# Designing an antibody Fv against a bacterial killer suppression protein

The binder covers a patch of strands and loops on the killer suppression protein, a bacterial target. Several acidic side chains lie across this surface, mixed with polar, hydrophobic and basic ones.

Target sequence: MEVLFATRKLQRRLNSMAELRKAYGDPMARKIALRLQQMSAARHLGDLRNLPGRWHELTGDLQDCLACDLAGPYRLIFRPTEESPPRSAGGGLDWSAVDSVTVTDIDDYH

Starting Fv: VH: QVQLVESGGGVVQPGRSLRLSCAASGFTFSKSFMHWVRQAPGKGLEWVAVISRNSGYTRYADSVRGRFTISRDNSKNTLFLQVTSLRAEDTAVYYCAKSLPGGEGGFGYWGQGTPVTVSS VL: DIQMTQSPSTLSASVGDRVTITCRASQSVSNLLAWYQQKPGKAPKLLIYKASSLQSGVPSRFSGSGSGTEFTLTISSLQPDDFATYYCQQSWRKPTFGQGTKVDIK

Backbone model:
């Protein structure tokens, strides 16, 4: 699926292994590259739900966002690119209807 | 020691614009999610907007979407709210607020607010 | 959006009374519920977050309970300083606040 970046800084950092290593170090760089590849290879969010990486929706300050695990306590934070993405009957995201995402942050919420 | 100080409010006519500011100190501003919350005279609290640490994520209440823009300058420890096409129902005290760490919700720290009055 | 409904809207109580304020959500908000105290002319003050966690510096007579759709703020023994309006707020989706509960002393 389509993977976009919220800022030019994120786009530059996450667009090559050299920049990833420089910004985050080797263990993190490998995990970030793996997660981006999983996202790019998926047809929609539904393909990610059951993959390794604990893909899930967030709440609170990040209520429209999702996360997946990186190295240690760090997570890749992203959202549906569409401003008002489809919702399921339960009020959560309709994952099969989301085929474009925007990466917003890499963070440790400790 | 956490301190948030709003400014830029005033009395304006409908359709006009203001830029609200919030000066922050006593914490690492660049690592915090920041919010605007408003309160109309004699009314309850209404959340207005949120901005993430790097400005990569913003969201707005439906009542202000398309008219208000939240922004920040991390080099100056300052949060902004550009308010345009102002209406009478935008009359309120505008607070900036800092959420608790860890994304658990809850606005742990508030400024004292800046009043905006939209009057013909 | 998730609608938050507080009850009662106002109440009168005496110093020493046990006071209970209820907040109901239109859908489950898990435990992502906060309580605030606000006095006239002042900014809100956070009392409780995550339904039952006491914010630093808040007196232990304040407690919160509940999860899902039903939440309660309790003041075990009302003090003169507790005259205020109290708000609940959910963080499960876009933040929304209850309409407030004004606590007056008899």
């Amino acid at each position: 699926m389509e993977v976009l970046f919220a800022t030019r800084k994120l786009q530059r950092r996450l667009n090559s292994m050299a920049e990833l290593r420089k910004a985050y170090g080797d263990p993190m760089a490998r995990k970030i590259a793996l997660r981006l590849q999983q996202m790019s290879a998926a047809r929609h969010l539904g393909d990610l739900r059951n993959l390794p990486g604990r893909w899930h929706e967030l709440t609170g300050d990040l209520q429209d966002c999702l996360a997946c695990d990186l190295a240690g306590p760090y997570r890749l934070i992203f959202r549906p690119t569409e401003e008002s993405p489809p919702r399921s009957a339960g009020g959560g995201l309709d994952w099969s209807a989301v085929d474009s995402v925007t990466v917003t942050d890499i963070d440790d919420y400790h | 020691q956490v301190q948030l100080v709003e400014s830029g409010g005033g009395v304006v006519q409908p359709g006009r614009s203001l830029r609200l500011s919030c000066a922050a100190s006593g914490f690492t501003f660049s690592k915090s999610f920041m919010h605007w919350v408003r309160q109309a005279p004699g009314k309850g609290l209404e959340w207005v907007a949120v901005i993430s640490r790097n400005s990569g994520y913003t969201r707005y209440a439906d009542s202000v979407r398309g008219r208000f823009t939240i922004s920040r300058d991390n080099s100056k420890n300052t949060l902004f709210l550009q308010v345009t096409s102002l209406r009478a129902e935008d009359t309120a005290v505008y607070y900036c607020a800092k959420s608790l760490p860890g994304g658990e919700g809850g606005f742990g720290y508030w400024g004292q607010g800046t009043p905006v009055t939209v009057s013909s | 959006d998730i609608q938050m409904t507080q009850s009662p809207s106002t109440l009168s109580a005496s110093v020493g009374d046990r006071v209970t304020i209820t907040c109901r959500a239109s859908q489950s908000v898990s435990n992502l519920l906060a309580w605030y105290q606000q006095k006239p002319g002042k900014a809100p003050k956070l009392l409780i977050y995550k339904a039952s966690s006491l914010q630093s510096g808040v007196p232990s007579r304040f407690s919160g309970s509940g999860s899902g759709t039903e939440f309660t703020l309790t003041i075990s023994s009302l003090q003169p300083d507790d005259f205020a309006t109290y708000y609940c707020q959910q963080s499960w989706r876009k933040p929304t606040f209850g309409q407030g509960t004004k606590v007056d002393i008899k």

Binder residues are marked VH or VL, and numbering runs sequentially along each chain. All structures and effects on binding here are computed rather than measured, and they may be mistaken. Each mutant is made from the running best and compared with it, beginning with the starting Fv.

1. What happens when VL S91D puts an acid into CDR-L3? Result: Predicted affinity decreases sharply. VL S91 makes a backbone-to-backbone hydrogen bond with target G60, whereas the mutant cannot be placed reliably on the target. Aspartate keeps those backbone atoms, so its charge or shape may instead disturb how the loop sits.

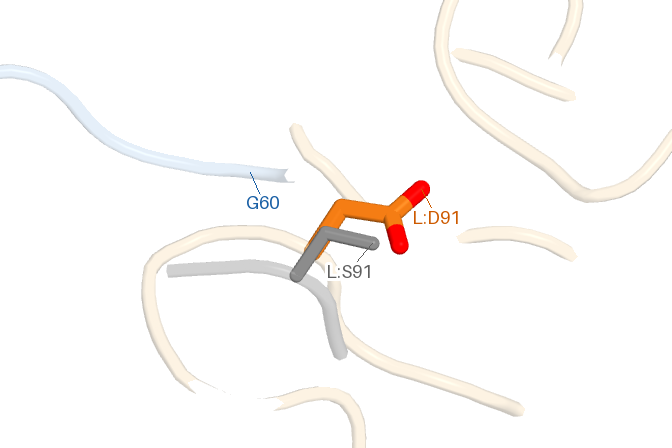
VL S91D is overlaid on the earlier pose beside target G60, with the old side chain gray, the new one orange and the target blue. Throughout, dashed lines are the polar contacts of just the one model drawn; only those that persist from model to model count as bonds in the text.

2. Elsewhere in CDR-L3, how does the neutralizing swap VL R93Q fare? Result: It underperforms badly in silico. VL R93 lies near target R87, so removing its charge might seem to relieve repulsion, yet no dependable binding mode emerges. The starting contacts do not explain this loss.

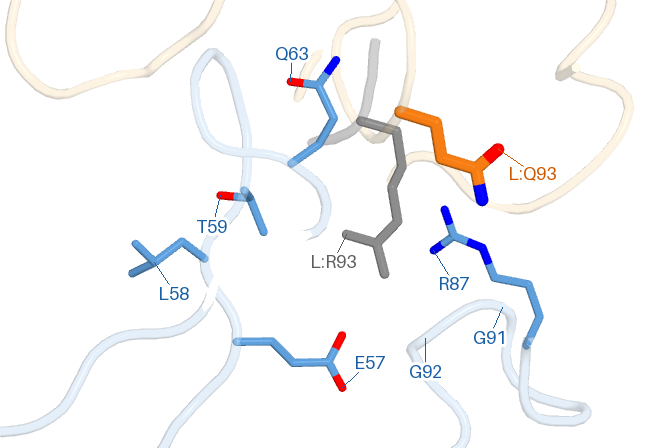
VL R93Q is shown with target residues including Q63, R87 and G91.

3. What if VH R53S + VL K94Y removes a positive charge from each chain? Result: The pair is predicted to impair binding severely. In CDR-H2, VH R53 rests against target D107 and forms a salt bridge with it, while VL K94 in CDR-L3 only grazes target Q63. The mutant's placement is uncertain. Losing the salt bridge is a plausible cause, though the swaps are not separated.

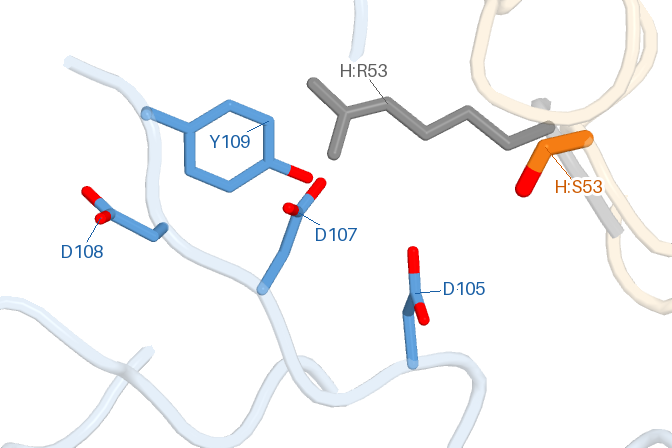
VH R53S is superimposed on the earlier pose, near target D105, D107, D108 and Y109.

4. How does CDR-H2 respond to VH N54L + VH R59T? Result: These swaps are expected to reduce affinity greatly. VH N54 hydrogen-bonds to the backbone of target T104, and VH R59 forms a salt bridge with target D64, despite sitting near target R79. Leucine has no polar side-chain group, and threonine is short and neutral. Either loss could explain why no convincing complex appears.

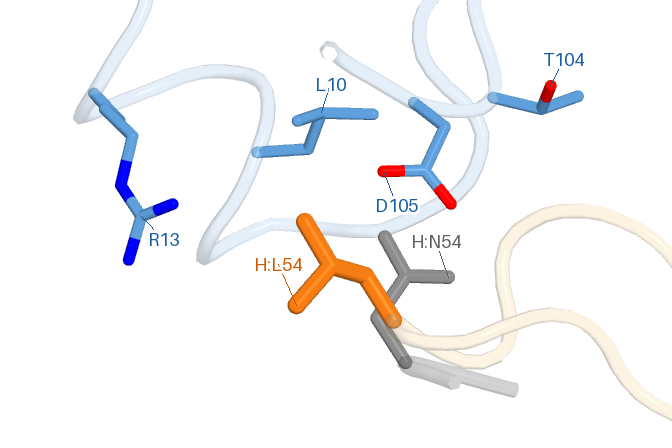
VH N54L appears with target L10, R13, T104 and D105.

5. In CDR-H1, what follows when VH F33L trades a ring for a branched side chain? Result: The mutant outperforms the starting Fv in silico and becomes the running best. Leucine lies against target D61 and L62, just as phenylalanine does. With the partners unchanged, one inference is that the smaller side chain fits this target loop more comfortably.

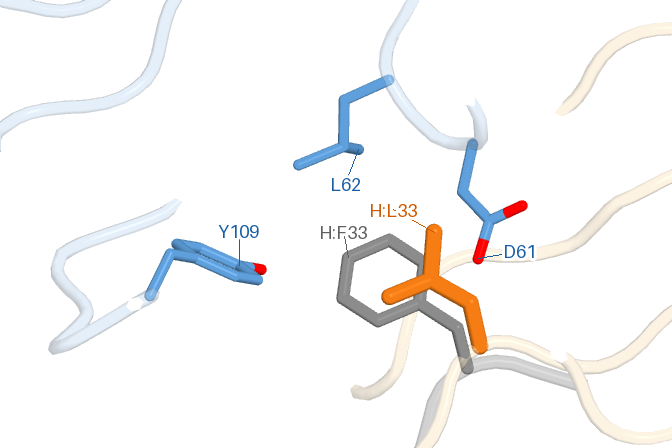
VH F33L is drawn beside target D61, L62 and Y109.

6. With VH L33 in place, what does VL R93G + VL K94Y do? Result: Predicted affinity falls steeply. In the running best, VL R93 hydrogen-bonds to the backbone of target G91, and VL K94 brushes target Q63. The mutant has no well-defined position. Glycine removes the arginine's reach and may loosen CDR-L3, but the tyrosine could contribute too.

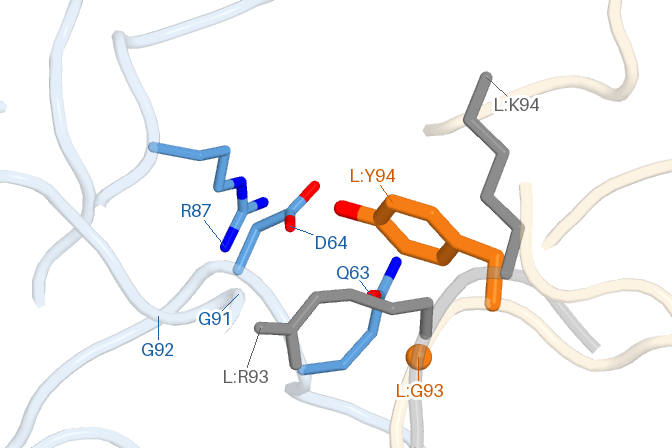
VL R93G + VL K94Y is laid onto the earlier pose, with target Q63, D64, R87 and G91.

7. What comes of replacing CDR-H2 arginines through VH R53V + VH R59N? Result: The mutant underperforms the running best in silico. VH R53 forms salt bridges with target D105 and D107 and bonds to the backbone of target I106, while valine merely leans on D105. At VH 59, the bridge to target D64 gives way to a faint contact with target Q63. VH S52 and N54 find new hydrogen bonds to target D105, but VH N54 loses its bond to target T104, and VH Y57 leaves target R79. The new bonds apparently do not repay the lost charge pairing.

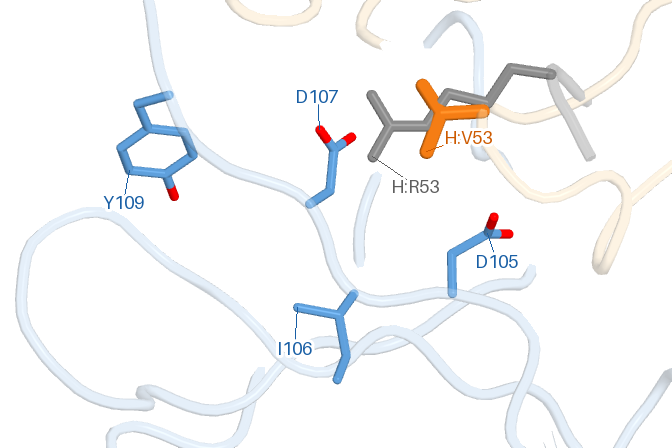
VH R53V is seen with target D105, I106, D107 and Y109.

8. What does VH L33G do by removing this CDR-H1 side chain altogether? Result: It is predicted to impair binding heavily. Glycine has nothing to replace leucine's packing against target D61 and L62, and the modelled complex becomes unreliable. The position seems to need some bulk, although added loop flexibility may also matter.

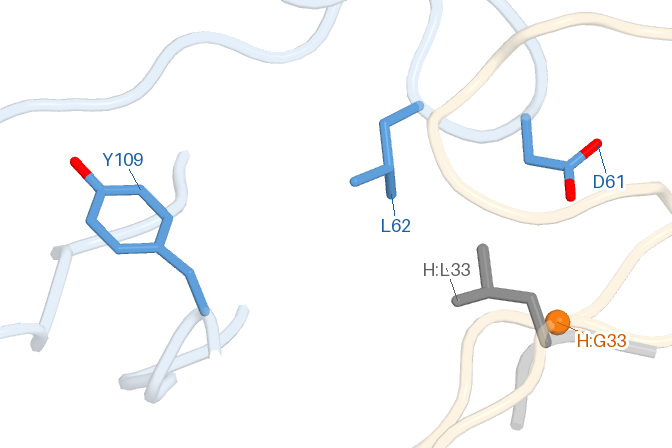
VH L33G is pictured next to target D61, L62 and Y109.

9. Back in CDR-L3, how does VL S91G + VL R93Y compare? Result: It underperforms by a wide margin in silico. The original residues hydrogen-bond to the backbone of target G60 and G91, respectively, and the mutant's contacts cannot be assigned with confidence. Glycine may make the loop too mobile, or tyrosine may be a poor substitute for the flexible, charged arginine.

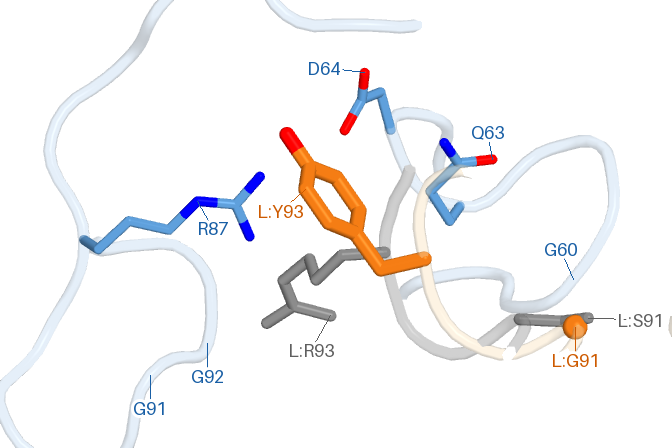
VL S91G + VL R93Y is displayed with target G60, Q63, D64, R87 and G91.

10. What is the effect of reversing a CDR-H2 charge with VH R53E? Result: This single swap is expected to reduce affinity drastically. The arginine pairs with target D105 and D107, so glutamate would bring an acid up to other acids. No trustworthy arrangement is found, which is consistent with attraction turning into repulsion.

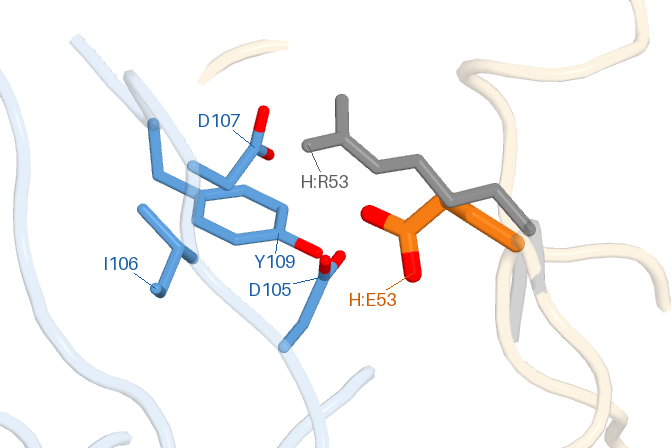
VH R53E is overlaid on the earlier pose beside target D105, I106, D107 and Y109.

11. How do CDR-H2 and CDR-H3 take VH R59H + VH G105N? Result: Predicted affinity decreases markedly. Histidine is shorter than arginine and mostly neutral, so it is unlikely to keep the salt bridge to target D64. VH G105 skims target G60 and D61, where asparagine needs more room. With the mutant's position unresolved, neither swap can be singled out.

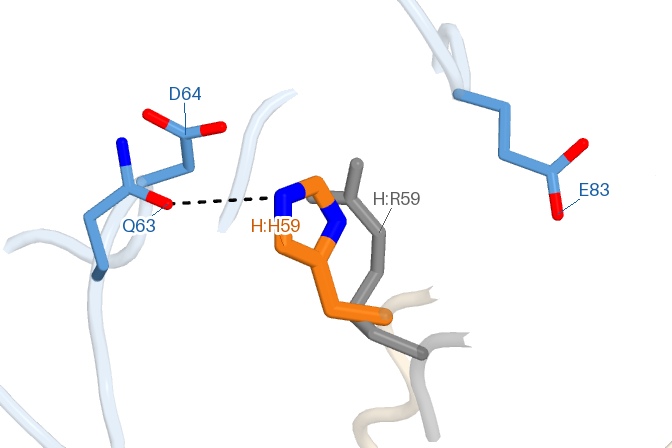
VH R59H is shown near target Q63, D64 and E83.

12. What if VH L33Y + VH G105Y adds tyrosines to CDR-H1 and CDR-H3? Result: Predicted affinity is about unchanged, and the running best stays. VH Y33 still sits against target D61 and L62, while VH Y105 finds no lasting partner. VH H35 gains packing against target D61, and VH E104 now touches and hydrogen-bonds to target T59. Extra contacts, then, need not mean a better design.

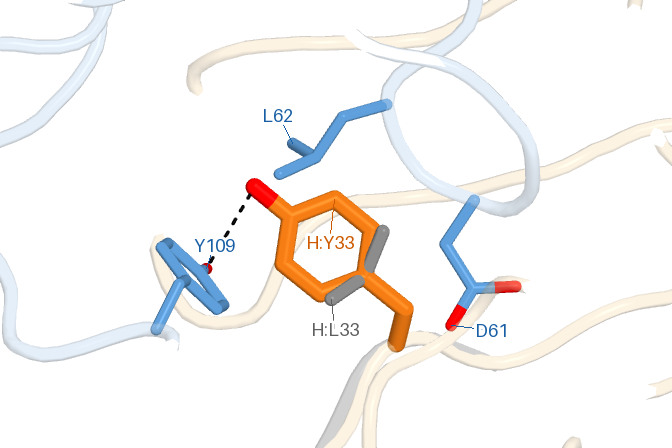
VH L33Y appears alongside target D61, L62 and Y109.

13. Where does VH L33F + VH N54G leave the design? Result: The pair is predicted to impair binding. Phenylalanine keeps the contacts with target D61 and L62, but it undoes the favorable swap of mutant 5. Glycine in CDR-H2 gives up the hydrogen bond to target T104 and only brushes target T7 and D105, which may add to the cost.

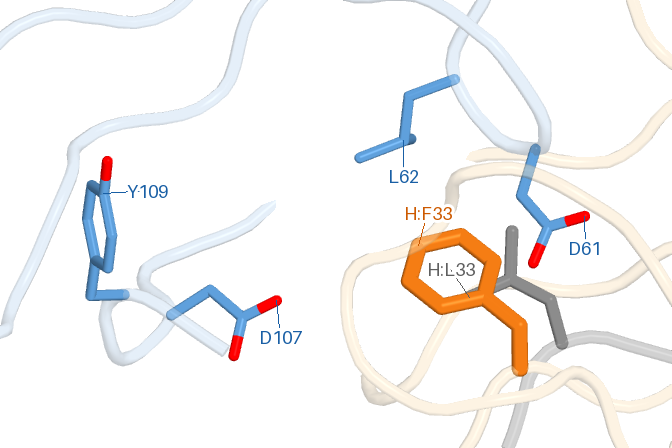
VH L33F is drawn with target D61, L62, D107 and Y109.

14. What changes when VH G56N adds a side chain to CDR-H2? Result: The mutant performs about as well as the running best in silico and is not carried forward. Where glycine makes only glancing contact, asparagine settles against target A6 and T104 and bonds to the T104 backbone. VH R53 gains a bond to the backbone of target D108, VH R59 switches its salt bridge from target D64 to E83, and VH Y57 loses target R79. The gains and losses may simply cancel.

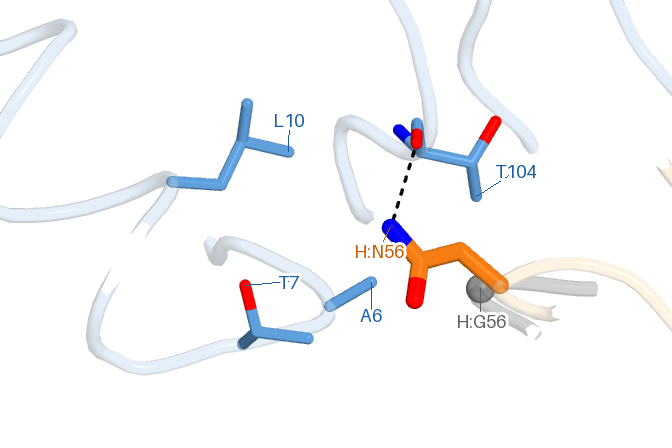
VH G56N is seen beside target A6, T7, L10 and T104.

15. What do polar residues in CDR-H1 and CDR-L1 bring, as in VH L33H + VL L32S? Result: They are expected to enhance affinity greatly, and this mutant becomes the running best. Histidine retains the packing against target D61 and L62, and its polar ring may suit a neighboring acid better. Serine barely reaches target T59, against which VL L32 rests, so that packing appears dispensable here. The contacts do not reveal which swap supplies the gain.

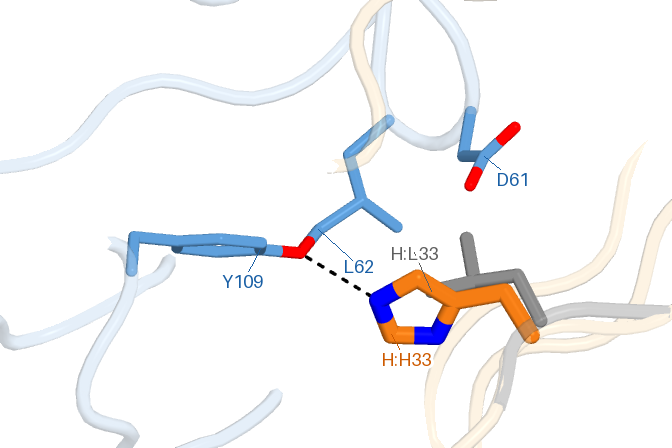
VH L33H is pictured with target D61, L62 and Y109.

16. On this new background, how does VH Y57F + VL W92K perform? Result: It is predicted to improve binding, and both swaps join the running best. In CDR-H2, phenylalanine keeps tyrosine's contacts with target L62, C65 and R79, and touches target T104 in place of D64. In CDR-L3, lysine lies against target T59 as tryptophan does. Target D64 now pairs with VL R93 instead of VH R59, and VL R93 releases the backbone of target G91. Added positive charge may suit this acidic surface, but neither swap is tested alone.

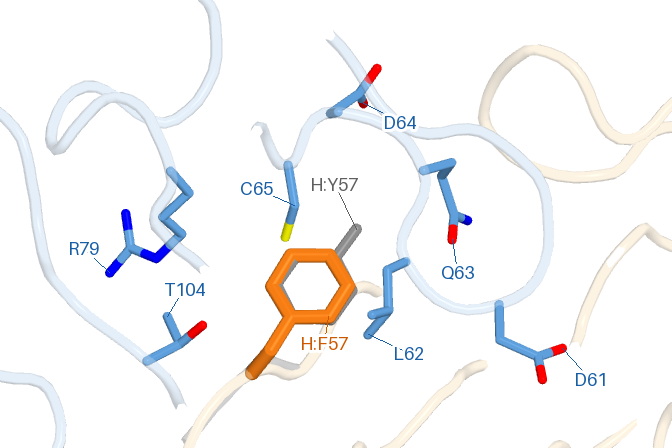
VH Y57F is displayed among target residues including L62, D64, C65, R79 and T104.

17. What happens in CDR-H1 with VH H35E? Result: Predicted affinity drops sharply, so the running best stands. VH H35 hydrogen-bonds to target D61, and the mutant yields no credible bound structure. Glutamate would set one carboxylate against another, probably replacing that bond with repulsion.

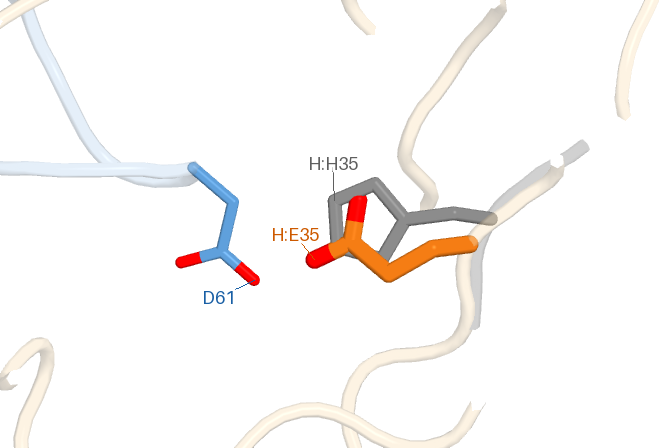
VH H35E is shown next to target D61.

The best design overall is mutant 16, which far outperforms the starting Fv in silico. Relative to the start, it carries VH F33H + VH Y57F + VL L32S + VL W92K.

Final Fv: VH: QVQLVESGGGVVQPGRSLRLSCAASGFTFSKSHMHWVRQAPGKGLEWVAVISRNSGFTRYADSVRGRFTISRDNSKNTLFLQVTSLRAEDTAVYYCAKSLPGGEGGFGYWGQGTPVTVSS VL: DIQMTQSPSTLSASVGDRVTITCRASQSVSNSLAWYQQKPGKAPKLLIYKASSLQSGVPSRFSGSGSGTEFTLTISSLQPDDFATYYCQQSKRKPTFGQGTKVDIK

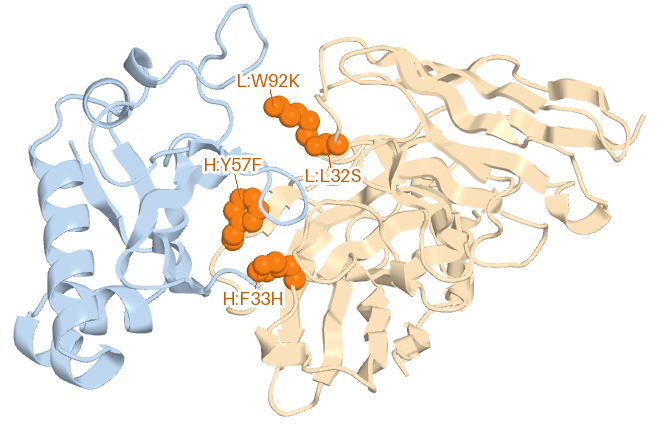
The whole final complex is shown with the target pale blue, the binder pale orange and side chains that differ from the start as orange spheres.

What, then, does this target want from a binder? Around the target stretch from T59 to L62, the predictions favor hydrogen-bonding side chains at VH 35 and VH 99, here histidine and serine, to meet target D61. They also favor a medium-sized side chain at VH 33, where leucine beats phenylalanine and histidine does best in company with VL S32. VL S91 holds the backbone of target G60, while VL K92 covers target T59.

Along the target strand from T104 to D107, the predictions favor arginine at VH 53 to pair with the acids, and retain asparagine at VH 54 for hydrogen bonding. An aromatic ring at VH 57 spans target L62, C65 and R79, and framework VH R65 pairs with target E83. The arginines at VL 93 and VH 59 are worth keeping, although the evidence for VH 59 comes only from paired swaps. The changes to avoid, on these predictions, are acids at VH 35, VH 53 or VL 91, glycine at VH 33, and stripping arginines from the loops that face this acidic patch.